The target was a SycD/LcrH family type III secretion system chaperone from Chitinimonas.

Target sequence: MNTEPITDEQIERLASDLTELWSIGGTLKDVYGFTPEECEAVYTLGYNLYNQGKFLDALKAFGFLLMHDHLERRYYKSFASALQMLKRYEEAIKHYSIASMLDLSDPEPTFHTGECMVGIGMIEEAKEAFDLVVRQTEKKEAYAVMHEQAKALLALLEKREEATS

Starting minibinder sequence: MSKSSEELIAPIREEMSKAIDLLNSPDSSGEEKEEAIQAILEAADLLNEVREKALNKSLNALYEESNSEEGKKARRWFAIGR

Folding the sequences together gives this model.
């Protein structure tokens, strides 16, 4: 079927076309007719691969979904989660930041950003992230576990800093 | 979309849809489902460089906006106001 290598010129043209499509609020799946059911099948595959510890393969599935719907927040979260498990922390932070922009009320991407910041040694920035999570989750039953986790991580980072000074 | 871009995407979309149908079919064997999974992942890989170029341009712009003083302020404002 498609056995020829994709040329650099084809890649650049498609990237330009997608950027233009996105600038008017369109997504690739709207143009090429992927159904919600097809997207969900790929998402389920990525989720199952992730749970099997096949994080690079999960990343491929979630990356495909991001290409087709760059406005879907859960694809950013899942893609970033696979990156985080692969210890590609700076890339994960970038995608978690986008997920946060798409729903500022969701504390989950900020919490994982904090974890990634610890992973790259940006301790003050990690504290800022966890402090924001603590404030976002205060007195909210749905986030009670995350609230306590963020507080515990803040305390751990402060204790660790004292031990090294 | 340009005609060149449509000619690139259409066969990949067709291959992907066939693989998804095979994966979801109750008549598919375990081997057929594994082949479908590999076909889905190979189709995704064919577009990996495109995804990186297009999404990284957009993601870098969004990331810089998210980390601007105005983006950080918006995140703090929504967190406080909830």

All structures and outcomes below were computed, and none was confirmed by experiment.

The first design changed A to E at position 44, in the binder's second helix, where alanine lay against target K60 and F64. The substitution was predicted to be harmless but was not kept. Glutamate retained both neighbors, reached target G63 and hydrogen-bonded to the F64 backbone, gains perhaps offset by the cost of partly burying a charge.

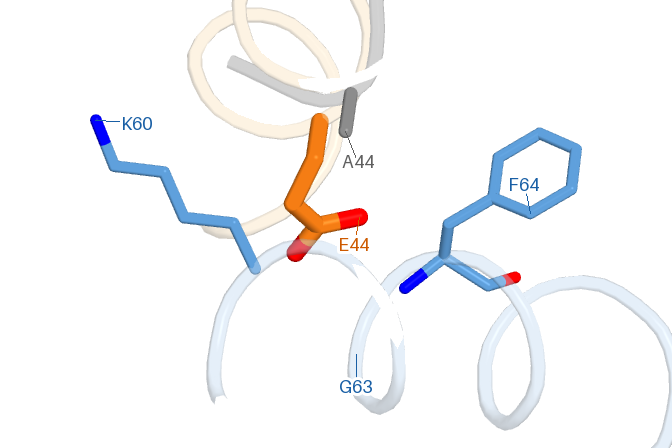
A to E at position 44 beside target K60, G63 and F64, with the old side chain gray, the new one orange and target residues blue. Each close-up shows one of several predicted models, with close polar atoms joined by dashes; a bond that most other predictions lack is treated as absent in the text.

The next design combined E to D at position 6, in the first helix, with R to K at position 76, in the third. Binder E6 had grazed target Y32, and R76 had no lasting partner. Predicted affinity rose, making this the running best. Binder D6 hydrogen-bonded to target Y32, while binder K76 formed a salt bridge with target E128. Either could have supplied the gain.

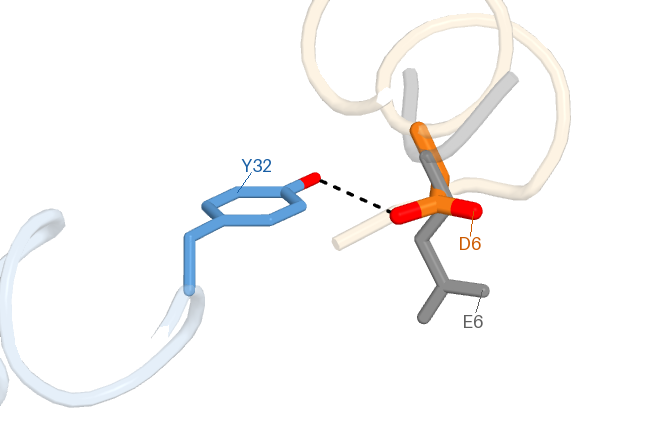
E to D at position 6, with target Y32.

S to T at position 4 replaced a first-helix serine that only brushed target R13. Predicted affinity held level, so serine stayed. Threonine rested against that arginine and hydrogen-bonded to it, but such bonds may add little where water competes for them.

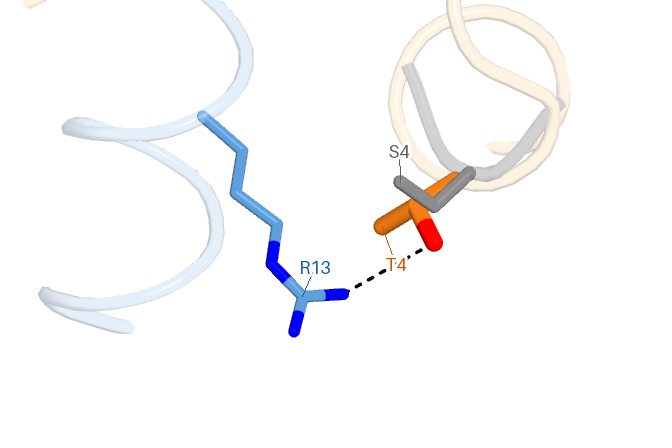
S to T at position 4, with target R13.

At the end of the second helix, K to R at position 57 altered a residue touching target T19. The calculation favored it, and it was carried forward. Arginine made a salt bridge with target E12, which probably outweighed the packing lost by binder K53, A54 and L59.

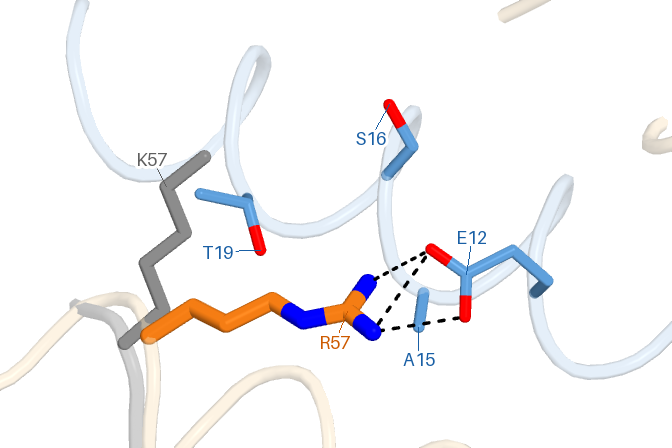
K to R at position 57, among target E12, A15, S16 and T19.

One turn back, A to I at position 54 enlarged a side chain facing target L18 and W22. This was predicted to be helpful and joined the running best. Isoleucine kept those contacts and added target A15 and M67, apparently filling a hydrophobic space too large for alanine.

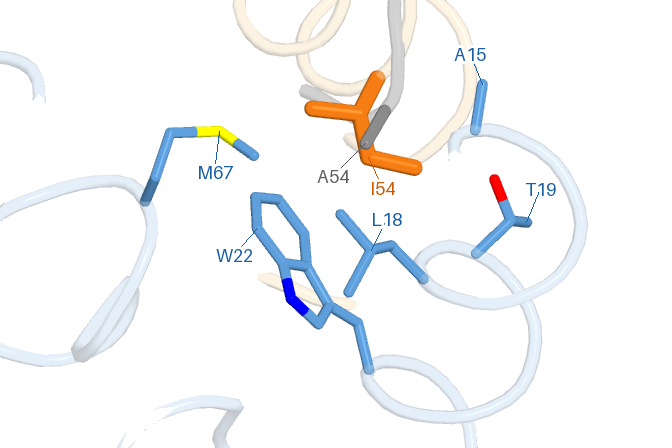
A to I at position 54, among target A15, L18, W22 and M67.

K to L at position 72 changed a third-helix residue with no consistent target contact. The calculation was indifferent, and lysine was retained. Leucine found no partner either, suggesting that this position lay outside the interface.

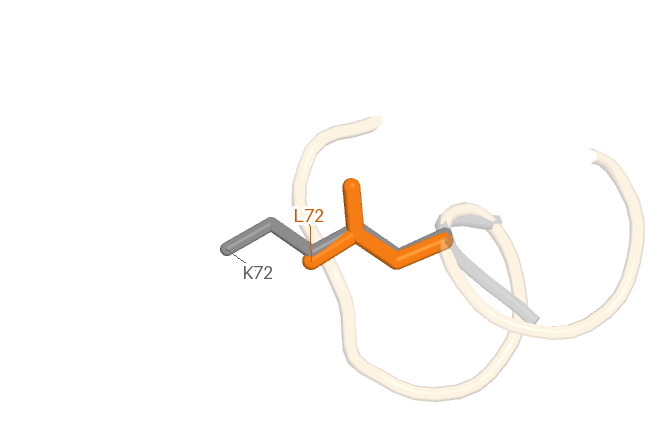
K to L at position 72, with no target residue near enough to draw.

Another design paired E to K at position 15 with R to Q at position 51. Binder E15, in the first helix, had skimmed target M1, while binder R51, in the second, lay against target L66, M67 and F79. Predicted affinity fell, and both were dropped. Lysine made no stable contact; glutamine kept only L66 of the old partners and hydrogen-bonded to target H95. Reduced packing may have mattered, but neither substitution was tested alone.

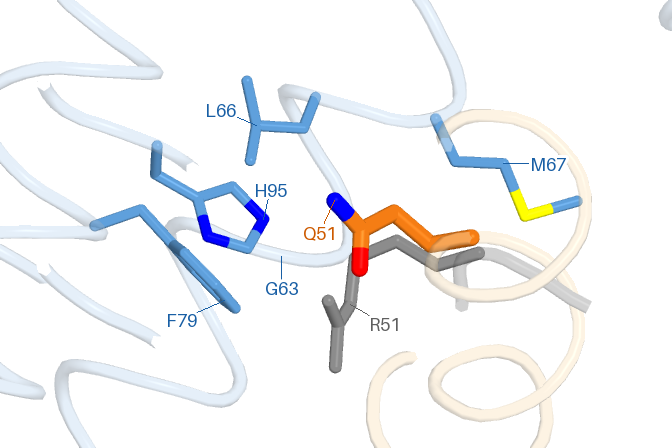
R to Q at position 51, with target L66, M67, F79 and H95.

In the loop after the second helix, S to L at position 58 replaced a serine that hydrogen-bonded to target T19 and touched W22. It was predicted to be neutral and was not adopted. Leucine spread across target W22, H70, Y76 and I98, but the serine's bond disappeared, as did one between binder N56 and target K94. The gains and losses plausibly cancelled.

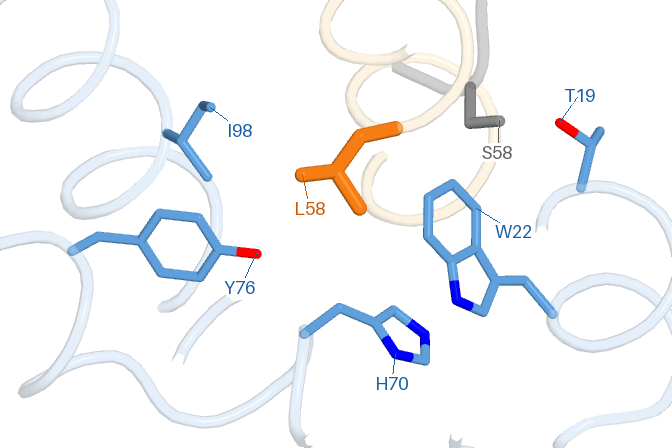
S to L at position 58, with target T19, W22, H70, Y76 and I98.

L to D at position 41 put a charge in the second helix where leucine had met target L49, D57 and K60. The calculation strongly disfavored it, and leucine stayed. Aspartate formed a salt bridge with target K60 but lost L49 and sat near the negative D57. Repulsion and lost hydrophobic contact likely cost more than the bridge returned.

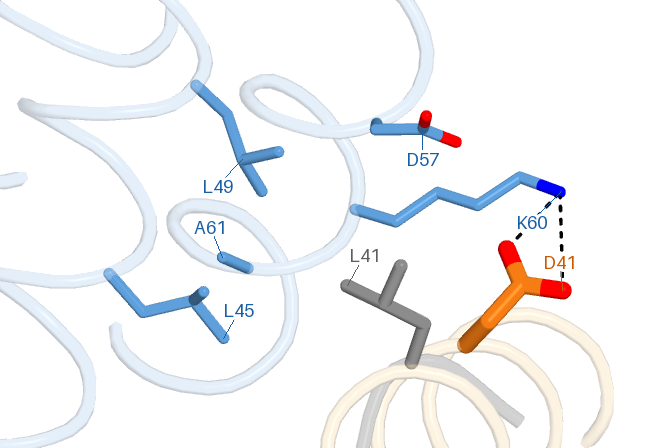
L to D at position 41, with target L49, D57 and K60.

Early in the first helix, S to I at position 5 replaced a serine that touched target L14 and hydrogen-bonded to D17. Predicted affinity fell sharply, and the design was discarded. Isoleucine contacted both residues but had no hydroxyl to offer the aspartate, suggesting that this site needed a small hydrogen-bond donor.

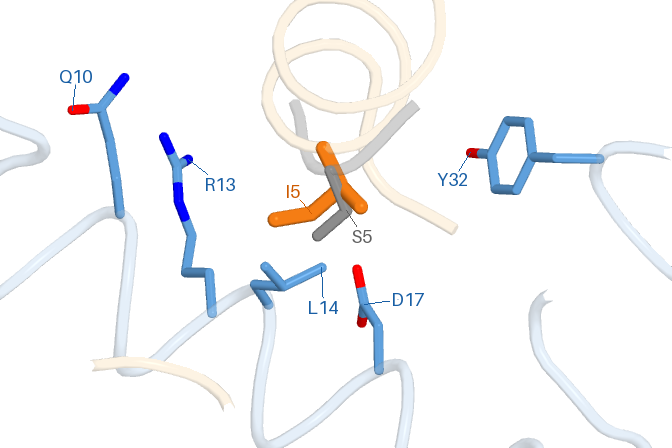
S to I at position 5, with target L14 and D17.

F to V at position 78 shrank a third-helix residue resting on target K94, I98 and M101. This was predicted to be harmless, though the running best stood. Valine reached the same partners, so the aromatic ring seemed dispensable.

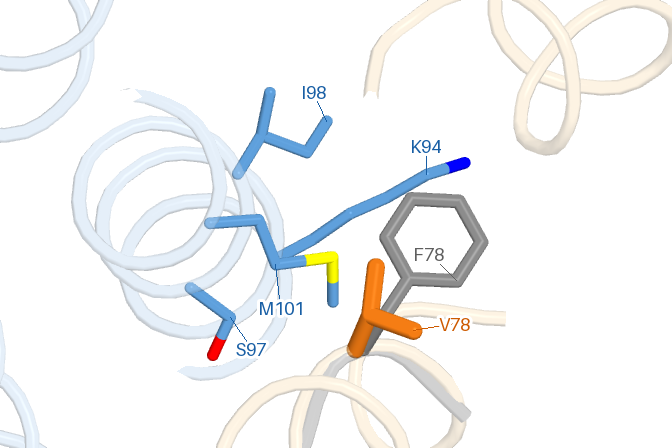
F to V at position 78, with target K94, S97, I98 and M101.

Four substitutions then came together: S to A at position 17, L to F at position 41, A to G at position 44 and L to V at position 62. The first-helix serine had hydrogen-bonded to target E38. Binder L41 had met target L49, D57 and K60; binder A44, target K60 and F64; and the loop leucine, target W22, H70 and I98. The combination was favored by the calculation and became the running best.

The new alanine lay against target F34, phenylalanine kept its predecessor's partners, glycine made only faint contact, and valine retained just target W22. Binder I9 also gained a backbone hydrogen bond to target Y32. The first helix may have settled more snugly, but no single substitution could be credited.

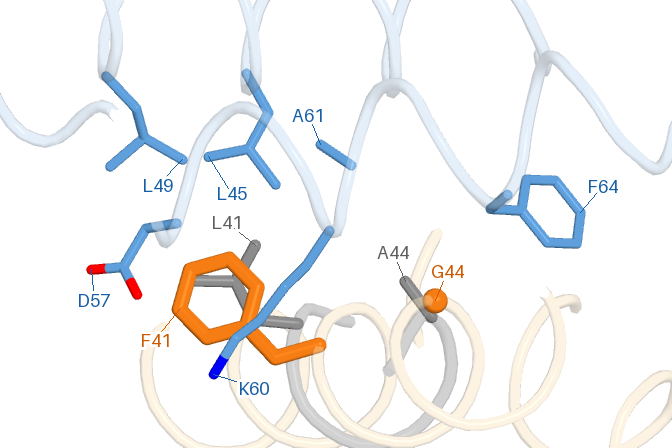
L to F at position 41 and A to G at position 44, with target L49, D57, K60 and F64.

The following design made N to F at position 24, I to V at position 37, F to M at position 41 and I to R at position 54. In that order, the old residues had grazed target A41; touched L45; met L49, D57 and K60; and nestled among A15, L18, T19, W22 and M67. The set was predicted to be very harmful and was rejected. The binder could no longer be placed reliably, leaving its contacts unknown. Arginine in a hydrophobic pocket was a plausible cause, though the other substitutions could have contributed.

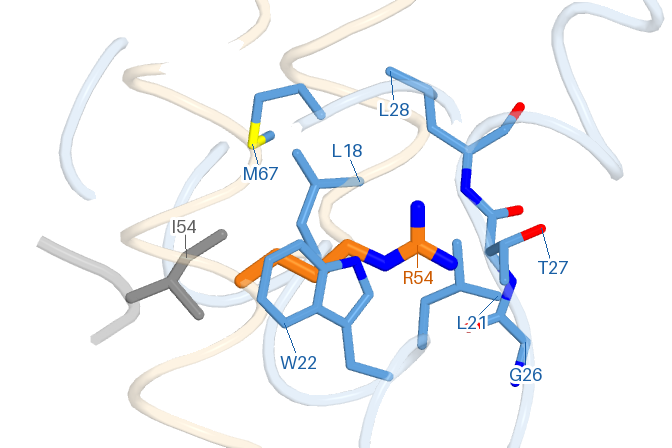
I to R at position 54, laid onto the earlier design's pose, with target L18, L21, W22 and M67.

In the third helix, E to S at position 69 replaced the salt-bridge partner of target R135. Predicted affinity fell, so glutamate remained. Serine, short and uncharged, held no steady contact, and the missing bridge was the likeliest reason.

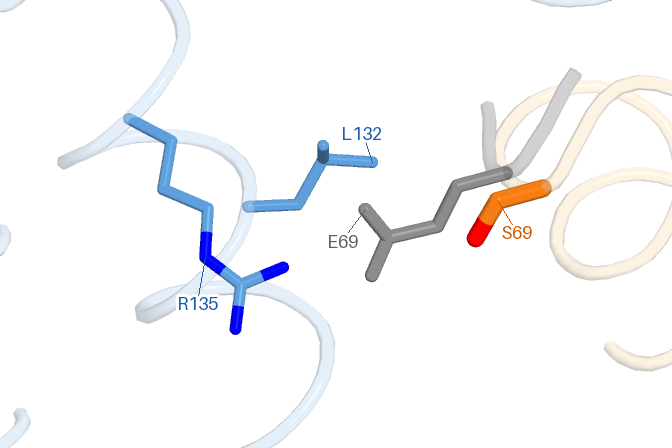
E to S at position 69, with target L132 and R135.

I to V at position 12 trimmed a first-helix residue in light contact with target Y32. It was heavily disfavored by the calculation and set aside. Valine only brushed target M1, and these faint contacts did not explain so large an effect. Binder I9 lost its bond to target Y32 and binder A17 left target F34, hinting at a wider shift.

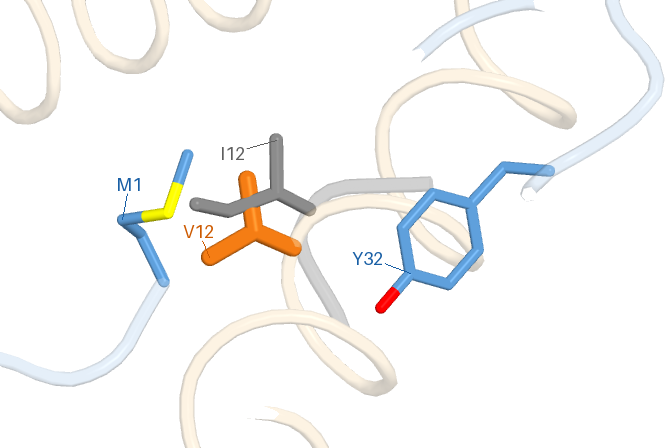
I to V at position 12, with target M1 and Y32.

R to E at position 51 reversed the charge of a residue that touched target L66, M67 and F79 and by now hydrogen-bonded to H95. Predicted affinity rose, and the design became the running best. Glutamate kept L66, M67 and the hydrogen bond, and lay against H95 instead of F79. Glutamine had also bonded to that histidine, so the bond alone was an unlikely explanation; negative charge may have suited the region around target K94 and H95.

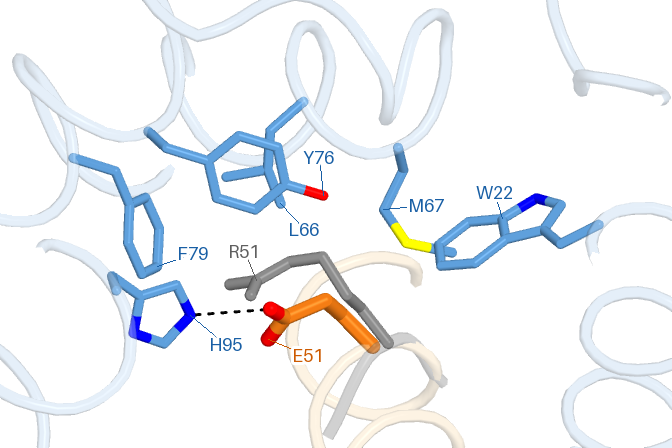
R to E at position 51, with target L66, M67, F79 and H95.

A further design combined I to L at position 9, R to K at position 13, F to Y at position 41 and V to A at position 50. Binder I9 and R13 had both hydrogen-bonded with target Y32, also touching L14 and F34 respectively. The phenylalanine had met target L49, D57 and K60, and the second-helix valine target L14, A15 and M67. The group was predicted to be harmful and was not kept. Tyrosine preserved its site's contacts, but both bonds to Y32 vanished, lysine lost F34 and alanine lost M67. Any of these losses could have contributed.

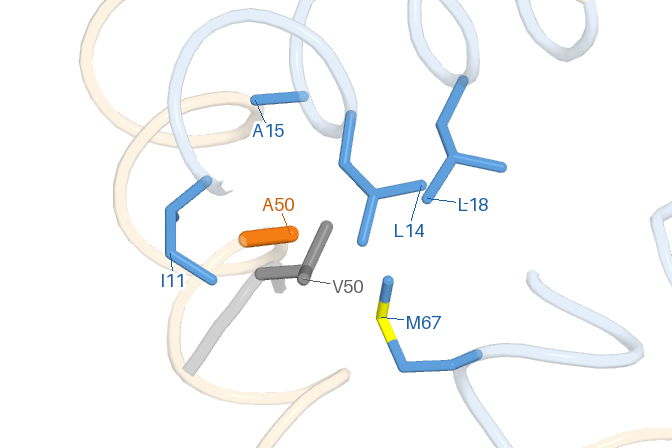
V to A at position 50, with target L14, A15 and M67.

P to S at position 11 replaced a first-helix proline that had no persistent partner in the running best. Predicted affinity was about unchanged, and proline stayed. Serine scarcely reached target N2, probably too peripheral a contact to matter.

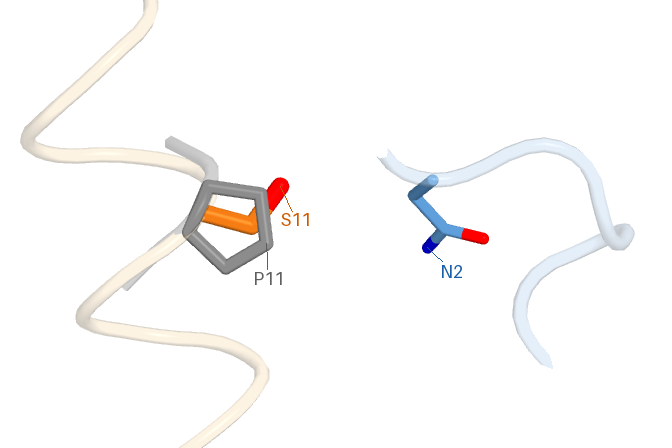
P to S at position 11, with target N2.

The best design overall was the one that introduced R to E at position 51. It also carried binder D6, A17, F41, G44, I54, R57, V62 and K76, and the calculation favored it far above the start.

Final sequence: MSKSSDELIAPIREEMAKAIDLLNSPDSSGEEKEEAIQAIFEAGDLLNEVEEKILNRSLNAVYEESNSEEGKKARKWFAIGR

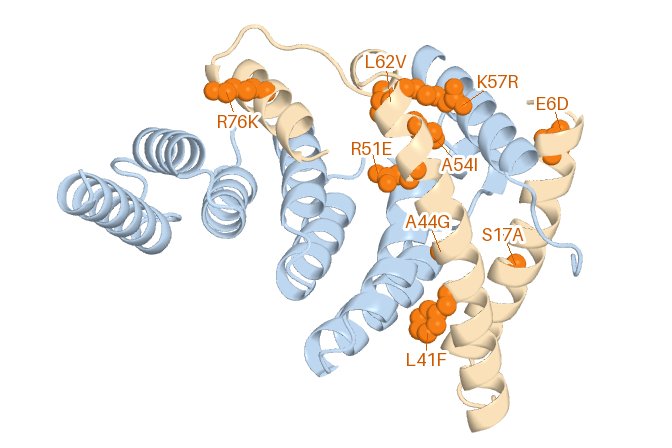
The whole final complex, with the target pale blue, the binder pale orange and side chains that differ from the start as orange spheres.

The predictions favored a binder that covered the target's hydrophobic patches with nonpolar side chains: isoleucine at binder position 54 against target A15, L18 and W22, and leucine or phenylalanine at position 41 against target L49. Around these they favored matched polar pairs, with binder S5 at target D17, binder E51 at target H95, binder R57 at target E12 and binder E69 at target R135. They also favored keeping binder I12 beside target Y32 and, on evidence from grouped substitutions only, binder I9, R13 and V50.

The choices predicted to be worth avoiding were aspartate at binder position 41 next to target D57, a bulky nonpolar residue at position 5, a shorter side chain at position 12, loss of the acid at position 69 and, less certainly, arginine at position 54. Extra contacts at positions 4, 44 and 58 brought no predicted benefit by themselves.